# Substitutions in a minibinder directed at a Pseudomonas fimbrial-type adhesion domain

The target is a fimbrial-type adhesion domain-containing protein from an unclassified Pseudomonas, with the sequence: MNVKISTFPSIIEASSCNVDGDIIATMPRIEINRLPSVGAVAERTPFTIGMNCDSSIAVHMVITDALNPGNIGNVLTLSSDSEAMGVGYQILRDNSPINFGHASSIAGALNQFKIVSSTGGTGGRFLIPFDIQYQRTASSRPKTGTANAVAVFTMSYQ

The starting design is a 94-residue minibinder: MEKYIDYDSDNYLAIYIQPDGSAKVLFASKSVEDKVEEVKELAIEALKKLGKEEVLEKEDPEVIAQLYNDRLGVQYKDGDAIYVKNYIYEELKK

Here is the predicted structure of the unmutated complex.
Amino acid sequence: MNVKISTFPSIIEASSCNVDGDIIATMPRIEINRLPSVGAVAERTPFTIGMNCDSSIAVHMVITDALNPGNIGNVLTLSSDSEAMGVGYQILRDNSPINFGHASSIAGALNQFKIVSSTGGTGGRFLIPFDIQYQRTASSRPKTGTANAVAVFTMSYQ
Amino acid sequence: MEKYIDYDSDNYLAIYIQPDGSAKVLFASKSVEDKVEEVKELAIEALKKLGKEEVLEKEDPEVIAQLYNDRLGVQYKDGDAIYVKNYIYEELKK
Repeated sequence: MNVKISTFPSIIEASSCNVDGDIIATMPRIEINRLPSVGAVAERTPFTIGMNCDSSIAVHMVITDALNPGNIGNVLTLSSDSEAMGVGYQILRDNSPINFGHASSIAGALNQFKIVSSTGGTGGRFLIPFDIQYQRTASSRPKTGTANAVAVFTMSYQ
Repeated sequence: MEKYIDYDSDNYLAIYIQPDGSAKVLFASKSVEDKVEEVKELAIEALKKLGKEEVLEKEDPEVIAQLYNDRLGVQYKDGDAIYVKNYIYEELKK
């Protein structure tokens, strides 16, 4: 059961961050009784996006549900070959689920959010913590099994 | 210098495991601040069980261990990808 977290590079020649490679997060197995109703969440699991940044920039990002790019909600679409049904994944920042948007490096893109207010006078290494969790999406009993999803993170350097 | 954006959360611990085997604390809530060395050792054992202990020998291994409530996450770079393997903390202690 894997969530692939990919970053989409932004083409900015003057100042930017070099974002670490793709993240493959393996979620723990979960029993259905831990998701008793629609909207119930479980297995909040941390991960970190690392980057090396030039000085004096603000860093924002938008998260895209790669398997359903029109999704502007906060629950990732499971891959068509996933066995699980009636559940999905949320990505959290600062204890709040993040709404997805179209991939864009343009400042002010829909559901874009700030992750670094300023990289300061020297820039350097930044580690940005997130979480992934299960969320029950269906009122009918969920089906257990493999549950795979893909999120793309797109940076905006301001 | 390193800059971090931490969650304001109960029962959260994040450490950076350095090449010399020491832990650099990225964030530690009071409830779990005494678990730093145990989380480090469990993350190293997890890497050994995955056959990935060689990542700790790199000049900059970038191994991050995170404990949130009852879950331990071990994040490491291998080749072109970053892997995050998650465990139930109490089961990993066995």

The site is built largely from β-strands, including target residues Ile23–Thr26, Thr45–Thr48 and Arg125–Asp131, and mixes nonpolar side chains with charged ones. All structures and binding effects described here are computed, not measured. Each candidate is made from, and compared with, the best design so far, termed the template. The first template is the starting design, which cannot be placed reliably on the target. Substitutions always refer to the binder.

## 1. Met1Ile, Asp8Ser and Lys85Gln

Carrying Met1Ile, Asp8Ser and Lys85Gln, the binder is impaired in predicted binding. These substitutions branch the N-terminal side chain and remove charges from a loop and strand 6. Neither design has a dependable placement, so contacts cannot explain the decline.

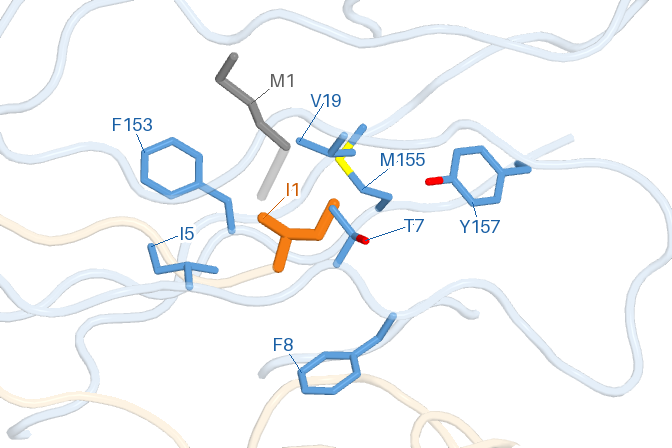
Met1Ile near target Ile5, Phe8 and Tyr157, with the old binder overlaid on the new pose (old side chain gray, new orange, target blue). The close-ups each come from a single predicted structure, whose polar contacts are dashed; a bond that most other predictions lack is treated as absent in the text.

## 2. Asp8Leu, Tyr12Trp and Gln75Thr

With Asp8Leu, Tyr12Trp and Gln75Thr, predicted affinity worsens. A nonpolar loop residue, a larger ring in strand 2 and a shorter side chain in strand 5 leave the binding mode unresolved, and their effects cannot be separated.

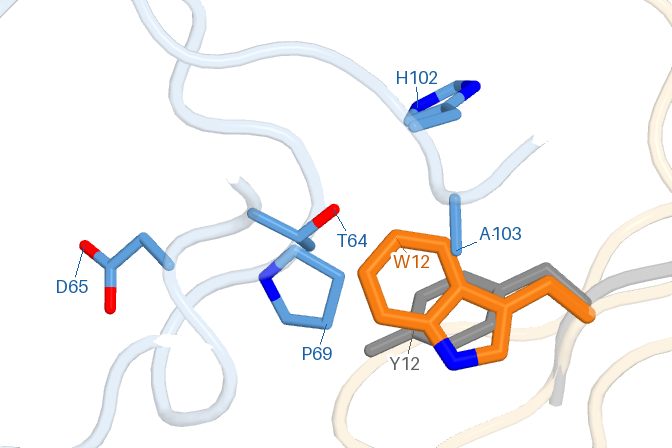
Tyr12Trp near target Asp65, Pro69 and His102, with the old binder overlaid on the new pose.

## 3. Val84Thr

The Val84Thr candidate is expected to bind less tightly than the template. Threonine keeps valine's branched shape in strand 6 but replaces a methyl with a hydroxyl. Lost hydrophobicity may be responsible, although neither model is reliable enough to show this.

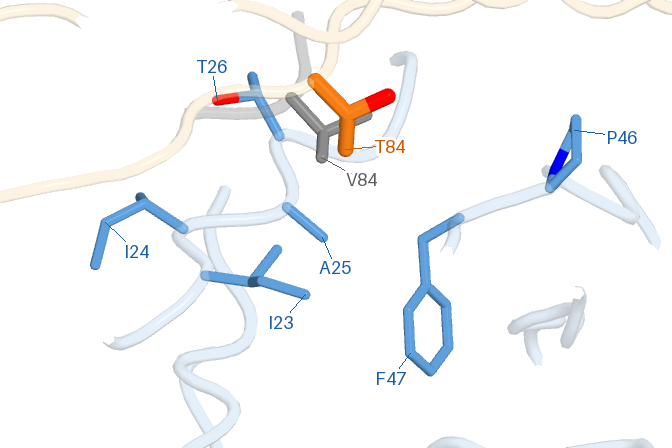
Val84Thr with target Ile23 to Thr26, Pro46 and Phe47.

## 4. Asn86Ser

Asn86Ser greatly improves predicted binding, and a well-defined complex emerges. In strand 6, Ser86 pairs its backbone with target Thr26, rests against Pro28 and Thr45, and hydrogen-bonds to Thr45. The smaller polar side chain plausibly lets this strand settle alongside the target's. This candidate becomes the template.

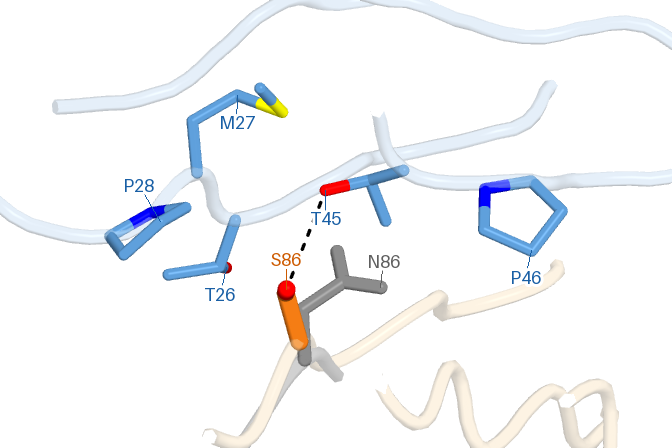
Asn86Ser with target Thr26, Pro28 and Thr45.

## 5. Ile5Val

For Ile5Val, computed affinity falls. Ile5, in strand 1, lies against target Pro129, whereas valine makes no persistent contact. Being a single carbon shorter appears enough to put the target out of reach.

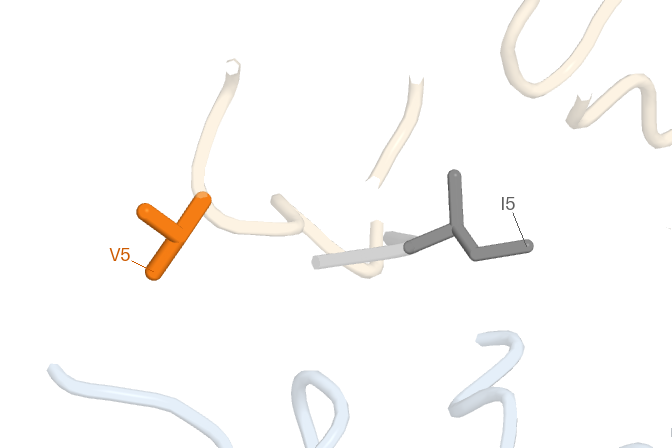
Ile5Val with the old binder overlaid on the new pose and no target residue close enough to draw.

## 6. Tyr68Ser

The Tyr68Ser candidate is predicted to bind about as tightly as the template. Tyr68, in strand 4, hydrogen-bonds to target Arg44 and lies against both Arg44 and Pro46. Serine retains only the Pro46 contact, suggesting that the ring and the Arg44 interaction are dispensable. The template keeps tyrosine.

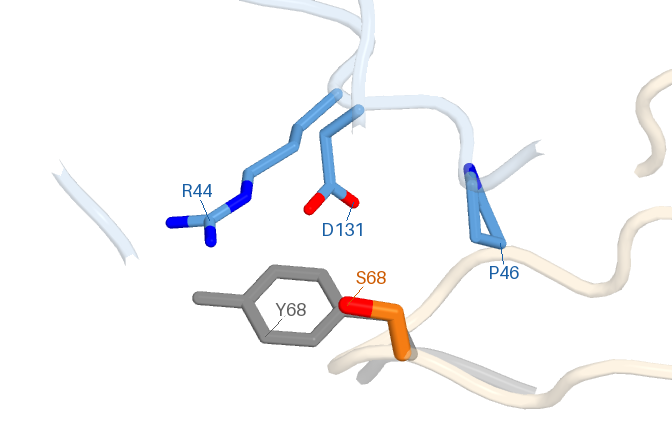
Tyr68Ser with target Arg44, Pro46 and Asp131.

## 7. Tyr68Glu, Tyr83Trp and Val84Tyr

Bearing Tyr68Glu, Tyr83Trp and Val84Tyr, the binder is severely impaired in modelled binding, and its placement becomes uncertain. In the template, Tyr68 engages target Arg44 and Pro46, and Tyr83 covers Ile24. Val84 pairs its backbone with target Ile24 and Thr26 while contacting Ala25 and Phe47. Larger rings could crowd this strand pairing, but the new charge at 68 may also contribute.

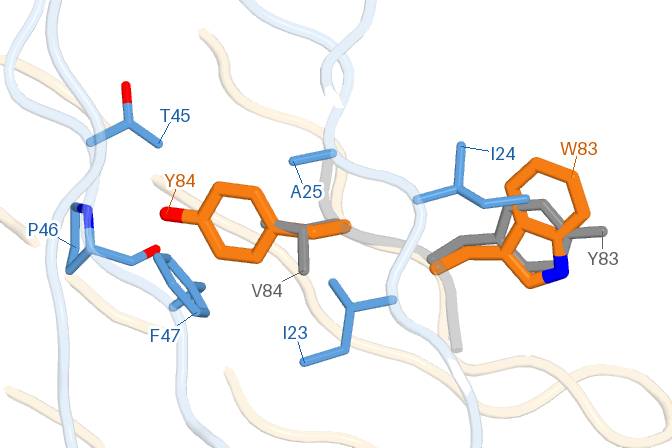
Val84Tyr and Tyr83Trp overlaid on the earlier pose, with target Ile24, Ala25 and Phe47.

## 8. Ile64Val

Predicted affinity declines with Ile64Val. Ile64, in strand 4, sits against target Leu127, which valine only grazes. As at position 5, shortening the side chain seems to sacrifice useful nonpolar contact.

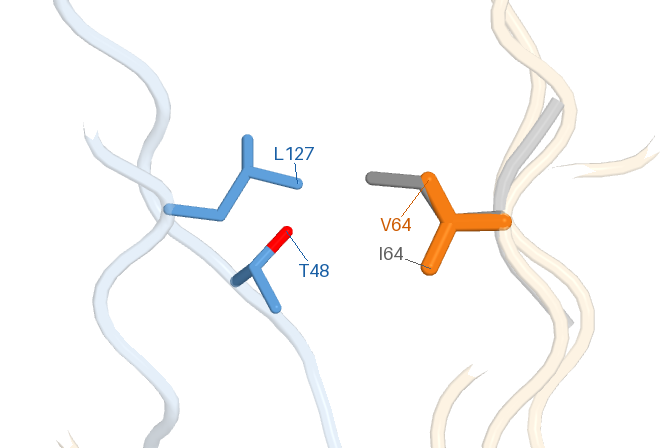
Ile64Val with target Thr48 and Leu127.

## 9. Tyr4Glu, Tyr68Leu and Ser86His

The candidate combining Tyr4Glu, Tyr68Leu and Ser86His is expected to bind far less tightly, and no reliable complex is obtained. Template Tyr4, in strand 1, contacts target Phe126 and pairs its backbone with Leu127. Replacing it puts a charge at a nonpolar contact, while leucine cannot hydrogen-bond to Arg44 and histidine adds bulk near Pro28 and Thr45. Any of these might be responsible.

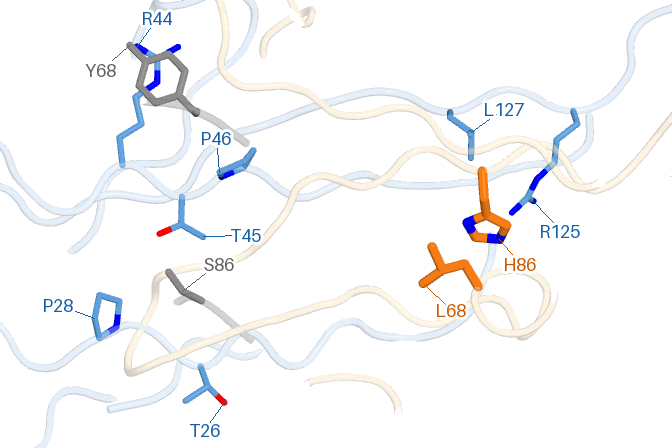
Ser86His and Tyr68Leu overlaid on the earlier pose, with target Thr26, Pro28 and Arg44 to Pro46.

## 10. Tyr4Ala

Tyr4Ala sharply impairs predicted binding. The Phe126 contact and backbone pairing with target Leu127 give way to a marginal contact with Pro129. Elsewhere, binder Lys3 leaves target Leu127, and binder Asp6 and Ser86 lose hydrogen bonds to target Arg93 and Thr45, respectively. These wider losses suggest that the ring helps hold strand 1 in position.

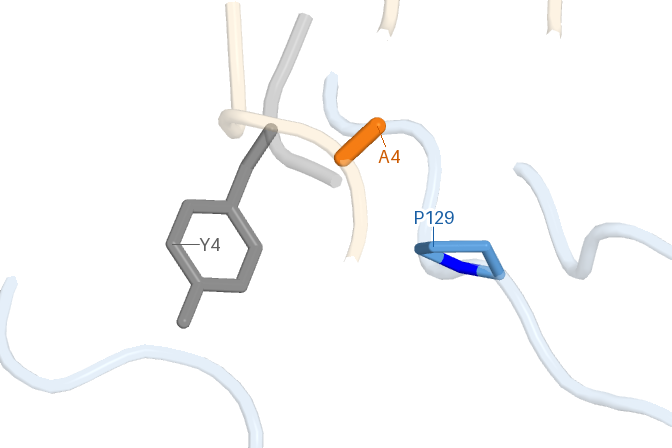
Tyr4Ala with target Pro129, the old binder overlaid on the new pose.

## 11. Gly73Tyr

With Gly73Tyr, computed affinity drops steeply. Gly73, in strand 5, only skims target Pro46, and with tyrosine the binder can no longer be placed with confidence. The space there is probably too small for an aromatic ring.

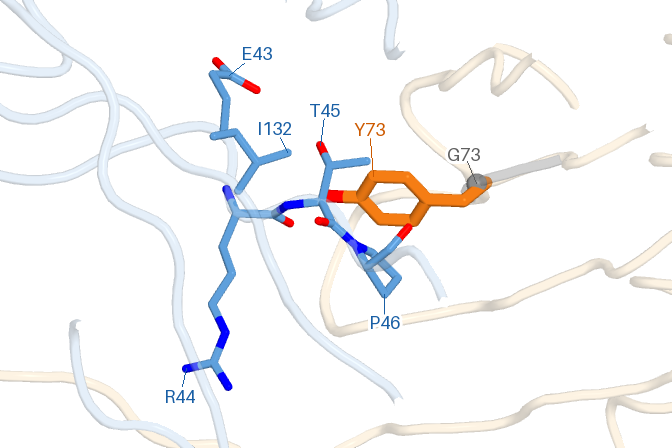
Gly73Tyr overlaid on the earlier pose, with target Glu43 to Pro46.

## 12. Tyr7Glu

The Tyr7Glu candidate is predicted to bind less tightly. The loop residue Tyr7 hydrogen-bonds to target Arg44 and Asp131 and lies against Pro129 and Asp131. Glutamate keeps none of these contacts, and binder Lys3 and Asp6 disengage from target Leu127 and Arg93. Loss of the ring and repulsion from Asp131 are both plausible causes.

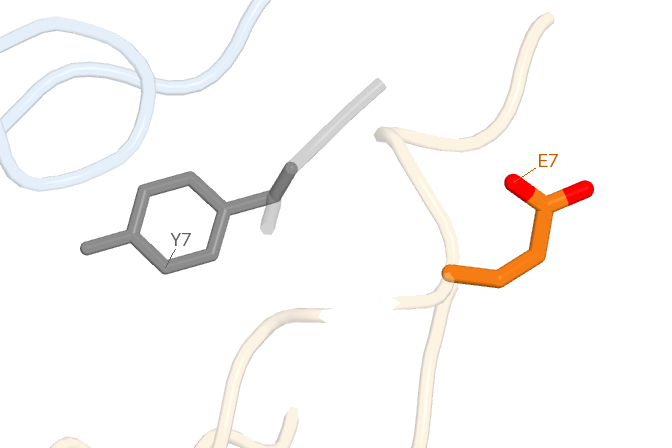
Tyr7Glu with the old binder overlaid on the new pose and no target residue close enough to draw.

## 13. Tyr83Phe

Carrying Tyr83Phe, the binder is greatly impaired in predicted binding and loses its defined placement. Tyr83, in strand 6, rests on target Ile24, a contact phenylalanine should be able to make. Only the hydroxyl is removed, and the contacts do not explain so large an effect.

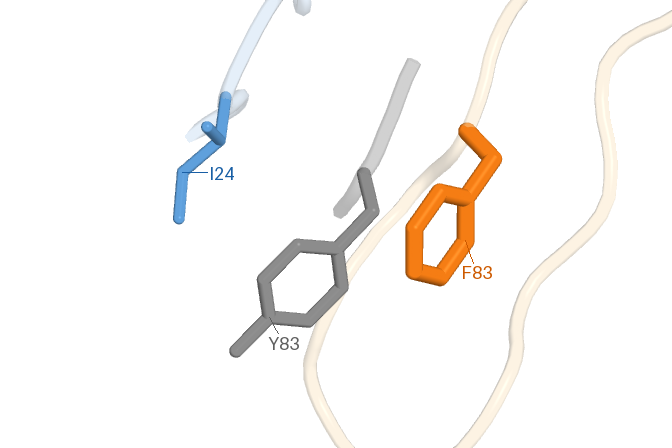
Tyr83Phe with target Ile24.

## 14. Ile82Asn

Modelled affinity worsens greatly with Ile82Asn, and the complex becomes ill-defined. Ile82, in strand 6, contacts target Asp20, Gly21 and Ile23 and pairs its backbone with Asp22 and Ile24. Asparagine is polar and less suited to β-strands, so it may undermine both the packing and the pairing.

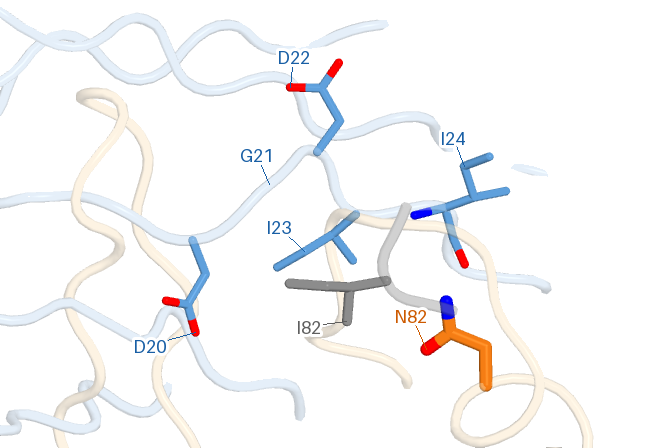
Ile82Asn overlaid on the earlier pose, with target Asp20 to Ile24.

## 15. Tyr68Phe

The Tyr68Phe candidate is expected to bind far less tightly and has no dependable placement. Phenylalanine cannot hydrogen-bond to target Arg44, but serine lost that bond without evident cost. The position may prefer a hydroxyl-bearing residue, although the contacts do not show why.

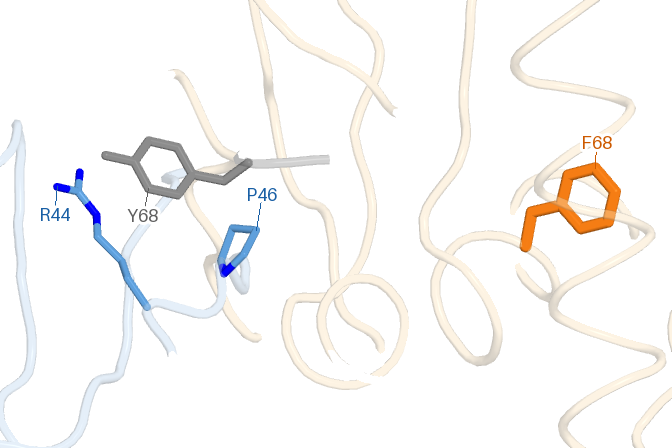
Tyr68Phe overlaid on the earlier pose, with target Arg44 and Pro46.

## 16. Gly73Ala

Gly73Ala improves predicted binding. The added methyl turns a glancing contact with target Pro46 into proper packing, although binder Ser86 no longer rests against target Thr45. Together with the tyrosine result, this suggests a small gap that alanine fills without crowding. This candidate becomes the template.

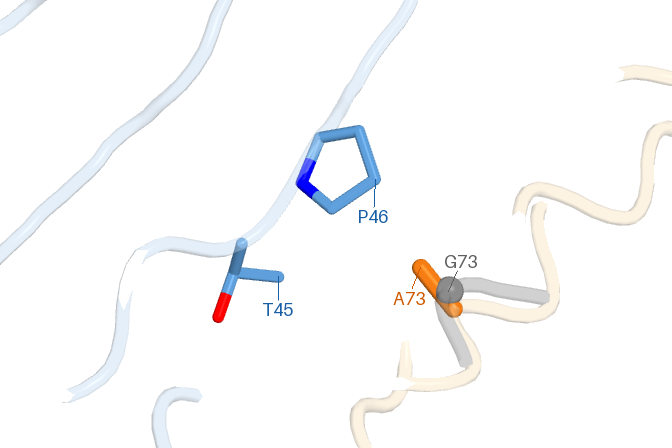
Gly73Ala with target Thr45 and Pro46.

## 17. Ala81Asn

With Ala81Asn, predicted affinity is maintained. In strand 6, alanine brushes target Asp22 and Ile24, whereas asparagine sits against Ile24. Binder Glu2 gains contact with target Arg125, and binder Lys3 pairs with the Arg125 backbone and meets Phe126, but binder Asp6 loses its hydrogen bond to target Arg93. The changes may offset one another, and the template is retained.

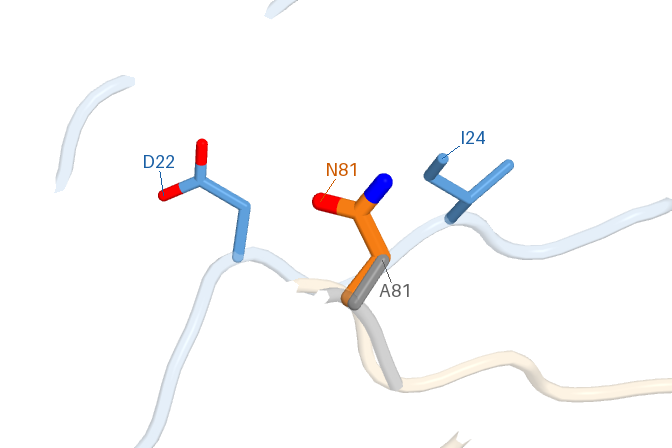
Ala81Asn with target Asp22 and Ile24.

## 18. Tyr16Lys, Ala81Asn and Lys85Glu

The candidate with Tyr16Lys, Ala81Asn and Lys85Glu is predicted to bind more tightly, and all three are carried forward. Asn81 again meets target Ile24. Lys16, in strand 2, replaces a residue without lasting target contact and brings a like charge near Arg125, while Glu85 retains little of lysine's contact with Thr26. Neither change looks favorable locally, but binder Met1 and Lys3 gain backbone pairing with target Arg125, and binder Glu2 reaches Leu127. This extended pairing may underlie the gain. Since Ala81Asn alone was neutral, the other substitutions presumably contribute, though neither is isolated.

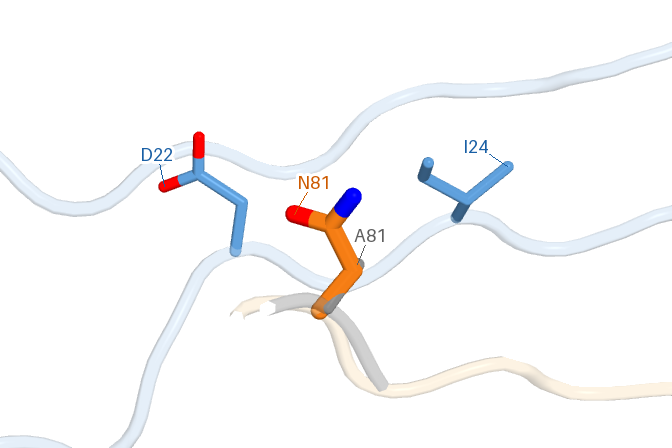
Ala81Asn in the triple candidate, with target Asp22 and Ile24.

## The final design and the requirements of the site

The best design overall carries Tyr16Lys, Gly73Ala, Ala81Asn, Lys85Glu and Asn86Ser. It is predicted to bind far better than the starting design, with a confidently modelled interface. Its sequence is: MEKYIDYDSDNYLAIKIQPDGSAKVLFASKSVEDKVEEVKELAIEALKKLGKEEVLEKEDPEVIAQLYNDRLAVQYKDGDNIYVESYIYEELKK

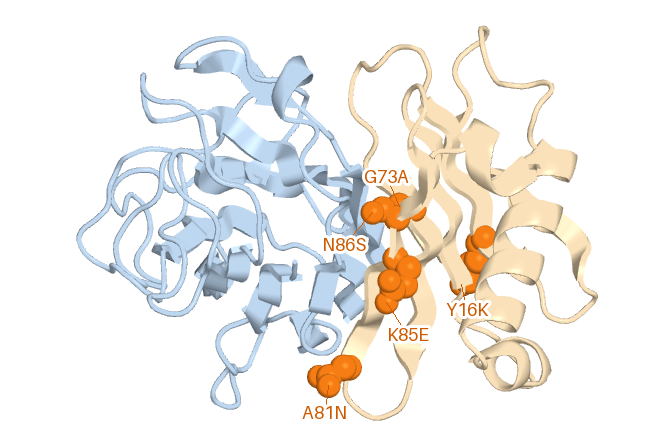
The final complex, with the target pale blue, the binder pale orange and side chains differing from the start as orange spheres.

The predictions favor a binder that pairs its backbone with two target strands. Along target Asp22–Thr26, binder strand 6 does best with nonpolar, branched Ile82, tyrosine at 83 and a small polar serine at 86, which in the final model hydrogen-bonds to the Thr26 backbone. Val84 belongs to the same pairing, although its replacements give less direct evidence. Along target Arg125–Leu127, binder strand 1 benefits from the ring of Tyr4 and the full length of Ile5, with Tyr7 reaching target Pro129 and Asp131.

Between these strands, the models favor alanine at binder position 73 against target Pro46, tyrosine or serine at 68, and isoleucine at 64, which in the final model contacts target Thr48. Salt bridges join binder Glu62, Asp70 and Arg71 to target Arg125, Arg34 and Glu43, respectively, but their value is untested.

The predictions argue against shortening binder positions 4, 5 or 64, placing a large ring at 73, or introducing glutamate at 7 or asparagine at 82. They also disfavor phenylalanine at 68 and 83, where an apparently conservative substitution is enough to lose the modelled binding mode.